# A nanobody against ribosomal RNA methyltransferase J

A lysine reaches out from a helix on our target, offering a positive charge at its tip and a greasy stem below. The protein is ribosomal RNA small subunit methyltransferase J from Gammaproteobacteria, and our binder is a nanobody. Every structure and binding effect we discuss is computed, and none is measured.

Here is the target: MIKQFFIYKGESSSDLDRAKAAQLSESLNIDAIDNLELLTSEQAAFAFHDEKLLLHLYLDKSLTDLAFDFHDGEVGFRAARVSKSNEVVAKAIGCKPNYRPVVLDATAGMGRDSLIMAALGCNVIMNERNFAIYQLLKDALSHYKQSKDYRALPGSLDLNEADSIKAVLENESFEVIYLDPMFPERKKSALVKKEMRLFKQLAGEDNDADRLFNWAMSQPVKRVVVKRPKGAPILGSSKPSHEIKAKKFRYDVYLVG

And here is the starting nanobody, numbered sequentially rather than by an antibody scheme: EVQLVESGGGLVEAGGSLRLSCVASGLTFKRYNMAWFRQVPGQEREFVSHINKFGTTTYYADSVKGRFTISRDNAKNAMYLQMNELKPDDTAVYYCAANRSAIGLLIEPEEADFWGQGTQVTVSS

Here is the predicted structure of the unmutated complex.
Amino acid sequence: MIKQFFIYKGESSSDLDRAKAAQLSESLNIDAIDNLELLTSEQAAFAFHDEKLLLHLYLDKSLTDLAFDFHDGEVGFRAARVSKSNEVVAKAIGCKPNYRPVVLDATAGMGRDSLIMAALGCNVIMNERNFAIYQLLKDALSHYKQSKDYRALPGSLDLNEADSIKAVLENESFEVIYLDPMFPERKKSALVKKEMRLFKQLAGEDNDADRLFNWAMSQPVKRVVVKRPKGAPILGSSKPSHEIKAKKFRYDVYLVG
Amino acid sequence: EVQLVESGGGLVEAGGSLRLSCVASGLTFKRYNMAWFRQVPGQEREFVSHINKFGTTTYYADSVKGRFTISRDNAKNAMYLQMNELKPDDTAVYYCAANRSAIGLLIEPEEADFWGQGTQVTVSS
Repeated sequence: MIKQFFIYKGESSSDLDRAKAAQLSESLNIDAIDNLELLTSEQAAFAFHDEKLLLHLYLDKSLTDLAFDFHDGEVGFRAARVSKSNEVVAKAIGCKPNYRPVVLDATAGMGRDSLIMAALGCNVIMNERNFAIYQLLKDALSHYKQSKDYRALPGSLDLNEADSIKAVLENESFEVIYLDPMFPERKKSALVKKEMRLFKQLAGEDNDADRLFNWAMSQPVKRVVVKRPKGAPILGSSKPSHEIKAKKFRYDVYLVG
Repeated sequence: EVQLVESGGGLVEAGGSLRLSCVASGLTFKRYNMAWFRQVPGQEREFVSHINKFGTTTYYADSVKGRFTISRDNAKNAMYLQMNELKPDDTAVYYCAANRSAIGLLIEPEEADFWGQGTQVTVSS
């Protein structure tokens, strides 16, 4: 697991990137380094390139980088093509022609599903508890909010640095809690498996899935929606009210309000 | 339509050099990680080298490290592979590959979203 973070200030390409790095170093109280070869397998370094935040860290023995971007083609393409009548997630979260719930995405990660729900017209609040994932997501969301694509978005996206399990939601703050707990899956692509391994290095093992589910079921919301691999067992001991199947996954829907 | 077109292959004597190019069209090149793979008939595609979408991180297979240099020019939508000190074992069809991922890594064939048609490199002894 990553235990220490630095800011890389070595061969930054622009004065603006250096200034952003210096500002981040000071605001987060993180020391700078000028040589990525000094990183260990338990260390990572933030850097700016073309004003975008990225994180340098090891995957196995290879130094790699992680950067989030809501404009990445697949995410942007899916958001542009989503329609209310054709989207399985819209059914799962309870969208109707004149109703768009307020959704808490309790484990935001890269924000991919949150973007889809916002494209359907929902106001989505994302929680992310991991320091590094939050910083990357915050940077990506900041850039996205300045774009024409965001201005055209029928819903909204907002982000909290928060551990959902520790939260106590106020009545009527959210109508839906959306859960996508990280699971080992044999059918995931090689790249998705590498993403999960990097997320485990940043956040540790995800032993909280049942606790997260029990927390969600205890909150004052109308539904809890759990994204599950196709064929995977349900979370916890409670049977869902119903399920909605997709090609590679399903949504288990729990009507609680 | 996305197209990746390799060029620069050919016949070269051992110890010689070649420069491969890959020109991309139909995609926003600066958002893609790029890589070179190679394949000998009857074998699986083998990783050669990768460069992330920012051009800030490169990675090389051990068999080519120190001899090959990957680079990219986002203004020209192009990636390059400078191959020096070529050996008969470098003989293969070289493929350009691209993916779009939060991870700045393209080292497995299954990670590629797009492939070129390949260019033949033959190194004579």

That lysine is the target's Lys194. The nanobody's CDR3 loop meets it with Ile103 and Glu111, and also forms backbone hydrogen bonds with the target's Asp65 and Ala67. CDR2 lies against the target's strands, while CDR1 touches its His71. Each swap changes the nanobody, and each step is compared with the best design so far.

## The hydrophobic contacts

We begin with F54V and A102V, which leave the ranking about level. In CDR2, Val54 still touches the target's His49 and Leu54, but loses the Ala67 contact and backbone hydrogen bond that Phe54 made. In CDR3, Val102 keeps its hold on Ala67 and Met110 and adds Leu66, Phe68 and Glu195. Gains may offset losses, and we keep neither swap.

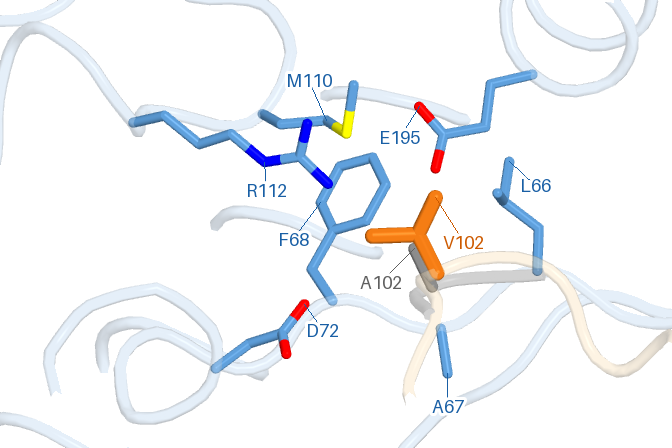
A102V near the target's Leu66, Phe68 and Met110, with the old side chain gray, the new one orange and target residues blue. These views use one predicted model apiece and draw its polar contacts as dashes; the text goes by what most predictions agree on, which may be fewer bonds.

Next come I103D and L105K, and the design ranks far lower, with no reliable pose. Ile103 had nestled against the target's Leu191, Lys194, Glu195 and Leu198, whereas Leu105 only grazed the surface. An aspartate among leucines and beside a glutamate is plausibly costly, though the new lysine may share the blame.

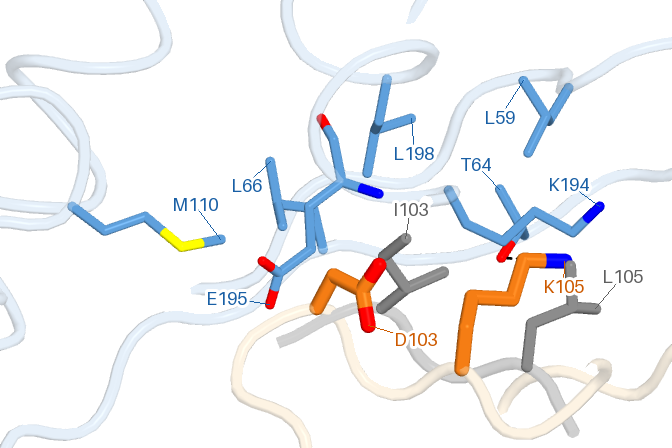
I103D and L105K near the target's Thr64, Lys194, Glu195 and Leu198.

With S101T and G104L, the score hardly moves. Thr101 rests on the target's Leu191 as serine did. Leu104 loses glycine's hydrogen bond to Thr64, but keeps the backbone pairing with Asp65 and leans on Asp65 and Ala67. There seems to be room here for more than glycine, but we stay with the starting design.

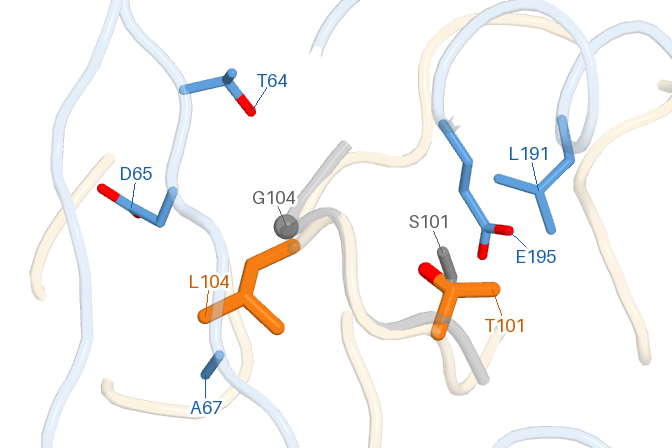
G104L and S101T with the target's Thr64, Asp65, Ala67 and Leu191.

## The polar rim

E110P ranks about the same. The nanobody's Glu110 only brushed the target's Ala190, and proline makes no lasting contact, so little appears to be at stake. We leave it behind.

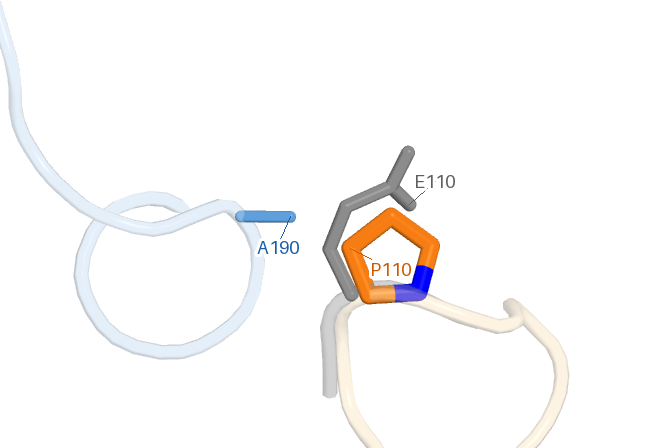
E110P beside the target's Ala190.

The pair N52E and R100A is inferior by the score. Asn52 had hydrogen-bonded to the target's Asp65; glutamate bonds to Thr64 instead and brings its negative charge close to that aspartate. Alanine gives up Arg100's salt bridge to Asp72 and its hydrogen bond to the His71 backbone. Either swap could account for the drop.

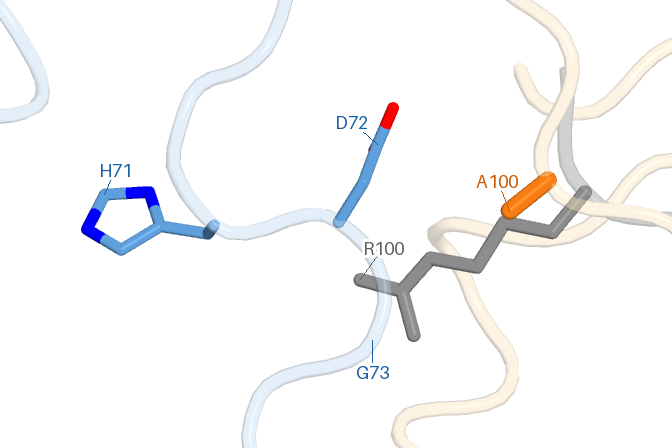
R100A beside the target's His71, Asp72 and Gly73.

Now take F54W with R100M, which also ranks lower and yields no trustworthy pose. Tryptophan may be too large for phenylalanine's place among the target's His49, Leu54 and Ala67, and methionine cannot replace arginine's polar bonds. We cannot separate the two effects.

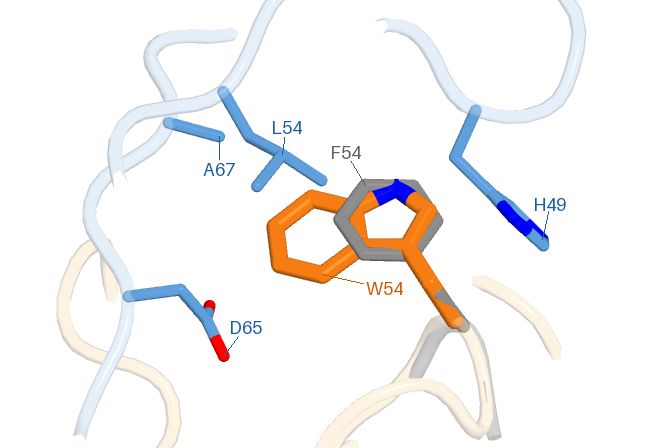
F54W among the target's His49, Leu54, Asp65 and Ala67.

E111D makes no real difference to the ranking. The shorter acid no longer lies along the target's Lys194, but keeps the salt bridge to it and the contact with Leu191. Charge may matter more than length here. Glutamate stays.

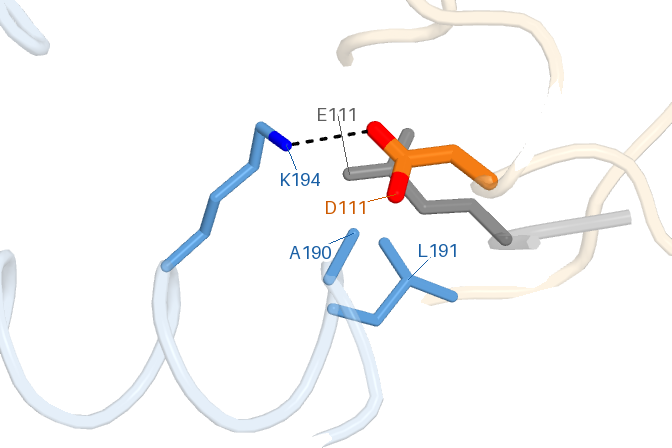
E111D with the target's Ala190, Leu191 and Lys194.

## The strands and the neighboring loop

Y59S is predicted to stabilize the complex, and becomes the best design so far. Tyr59 had touched and hydrogen-bonded to the target's Ser62, while serine makes no persistent contact. Nearby, the nanobody's Thr57 gains a hydrogen bond to Asp65. Perhaps CDR2 settles more easily without the ring, but that bond also appeared with S101T and G104L, so contacts alone do not explain the gain.

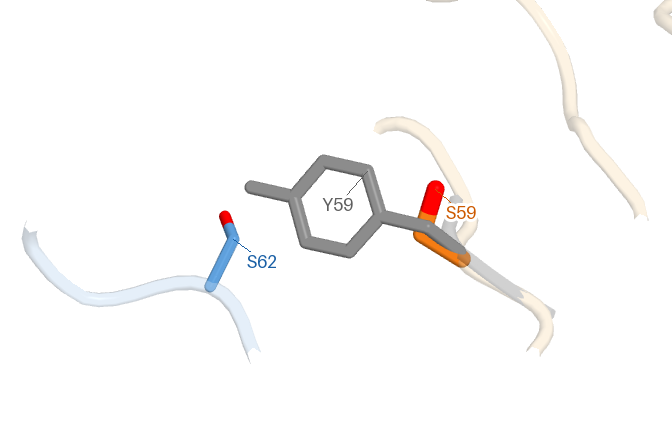
Y59S opposite the target's Ser62.

On that background we try R100Q and L106M, and the result is superior by the score. Glutamine gives up the salt bridge but still lies against the target's Asp72, and its hydrogen bond goes to the backbone of Gly73 rather than His71. Met106 skims Lys194, where leucine had no regular contact. The nanobody's Leu105 also gains backbone hydrogen bonds to Thr64 and Lys194. The salt bridge looks dispensable, though neither swap can claim the credit alone. We carry both forward.

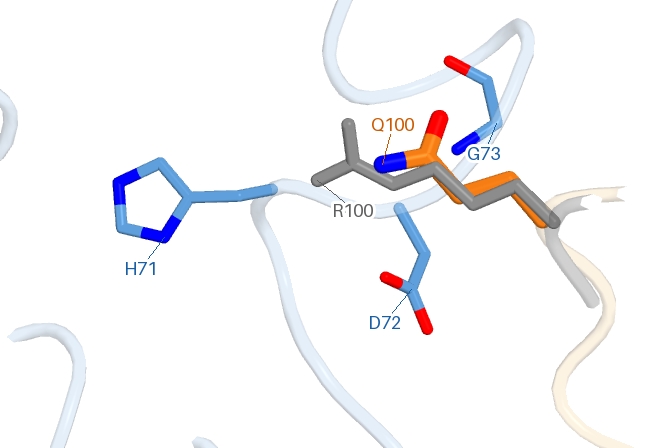
R100Q against the target's His71, Asp72 and Gly73.

## Around the lysine helix

S101L with G104R ranks far lower, and no dependable pose emerges. Ser101 had touched the target's Leu191, and Gly104 had paired with the Asp65 backbone. Leucine was tolerated at 104 earlier, so arginine's charge or reach may be the trouble, although Leu101 could also be responsible.

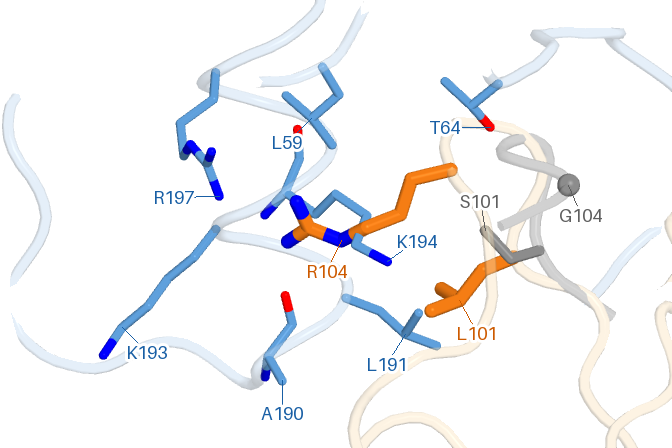
G104R and S101L, laid onto the earlier design's pose, near the target's Thr64, Leu191, Lys194 and Arg197.

The single swap I107F is predicted to destabilize the complex greatly. Isoleucine only just reached the target's Lys194, and phenylalanine finds no stable partner. Meanwhile, Lys194 loses its salt bridge with the nanobody's Glu111 and its hydrogen bond with Leu105, and Glu111 bonds to the Leu191 backbone instead. The ring probably disturbs how CDR3 sits around the lysine.

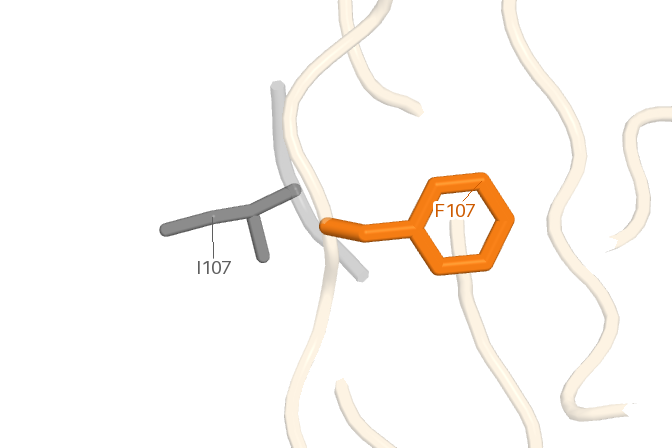
I107F, with the old binder laid onto the new pose and no target residue close enough to draw.

Then S101N and E111P give a design far inferior by the score, without a credible pose. Asparagine replaces the small serine beside the target's Leu191. Proline removes the acid that paired with Lys194 and restricts the backbone. Losing that salt bridge is a reasonable suspect, but this step does not isolate it.

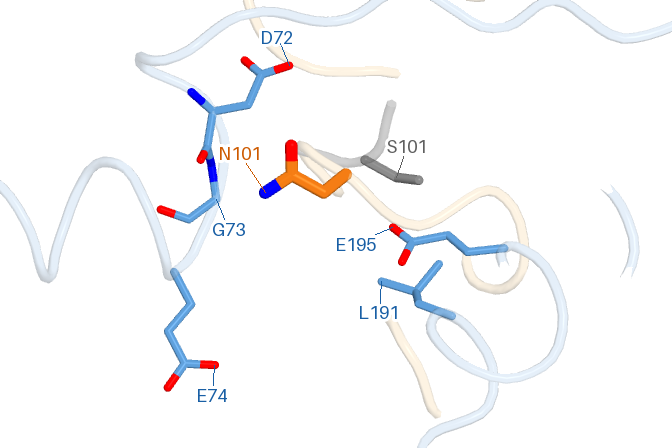
S101N, laid onto the earlier design's pose, near the target's Asp72, Leu191 and Glu195.

## From the loop to the helix

R31S with T57N ranks much lower. In CDR1, Ser31 loses arginine's contact with the target's His71 and merely grazes Asp69 and Asp72. Asn57 keeps the hydrogen bond to Asp65. CDR3 changes too: Gln100 trades its bond to Gly73 for one to Asp72, and Leu105 loses both backbone bonds, although Ala102 gains contacts with Phe68 and Met110. Arg31 may help position the nanobody, but Asn57 could contribute to the loss.

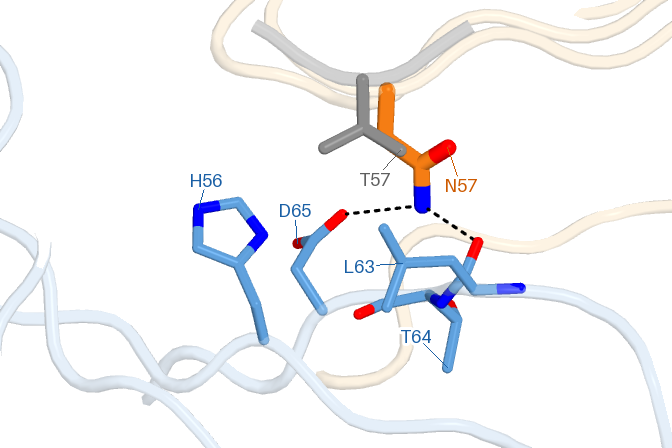
T57N among the target's His56, Leu63, Thr64 and Asp65.

S101R and I107N together rank higher, and we keep both. Arg101 gives up serine's contact with the target's Leu191 and lightly touches Asp72. Asn107 turns a glancing contact with Lys194 into a hydrogen bond. Glu111 now lies along that lysine, while Leu105 loses its bond to it. An amide plausibly suits the charged tip better than isoleucine or phenylalanine does, though the gain belongs to the pair.

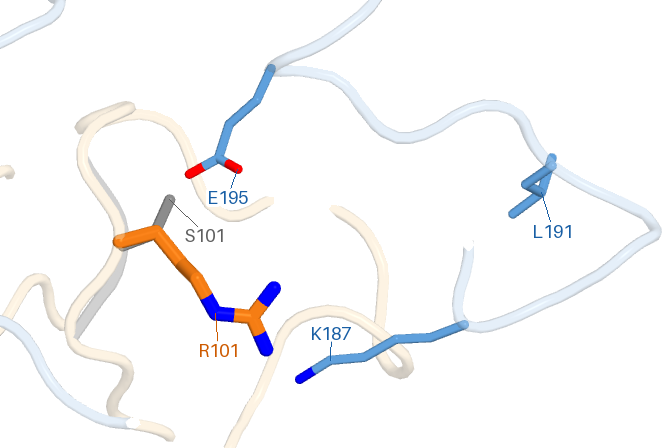
S101R near the target's Lys187, Leu191 and Glu195.

## The whole interface

That design is the best overall. It carries Y59S, R100Q, S101R, L106M and I107N, ranks far higher than the start, and has a confidently predicted interface.

Its sequence is: EVQLVESGGGLVEAGGSLRLSCVASGLTFKRYNMAWFRQVPGQEREFVSHINKFGTTTSYADSVKGRFTISRDNAKNAMYLQMNELKPDDTAVYYCAANQRAIGLMNEPEEADFWGQGTQVTVSS

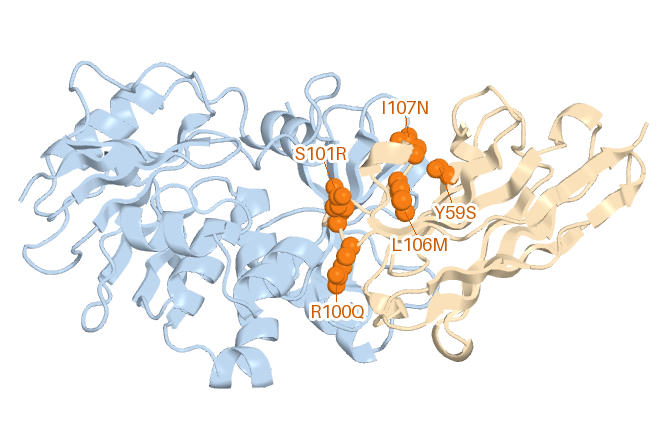
The final complex, with the target pale blue, the nanobody pale orange and the side chains that differ from the start as orange spheres.

So what does this target want? At its Lys194, the predictions favor polar partners: an acid at nanobody position 111, of either length, and an amide at 107. Beside them, they favor hydrophobic Ile103 against the target's Lys194, Glu195 and Leu198. Nanobody positions 102, 104 and 105 supply backbone hydrogen bonds to Ala67, Asp65 and Thor64's strand neighborhood, with a small nonpolar side chain at 102 facing Phe68 and Met110.

On the target's other side, the favored arrangement has Arg31 against His71, Gln100 bonding to the His71 and Gly73 backbone, and Lys53 pairing with Asp72. In CDR2, it has neutral Asn52 at the target's Asp65, Phe54 against His49 and Leu54, and serine rather than tyrosine at 59.

The clearest thing to avoid is phenylalanine at 107. Evidence from paired swaps also argues, less firmly, against acids at 52 or 103, positive charges at 104 or 105, tryptophan at 54, nonpolar residues at 100, serine at 31 and proline at 111.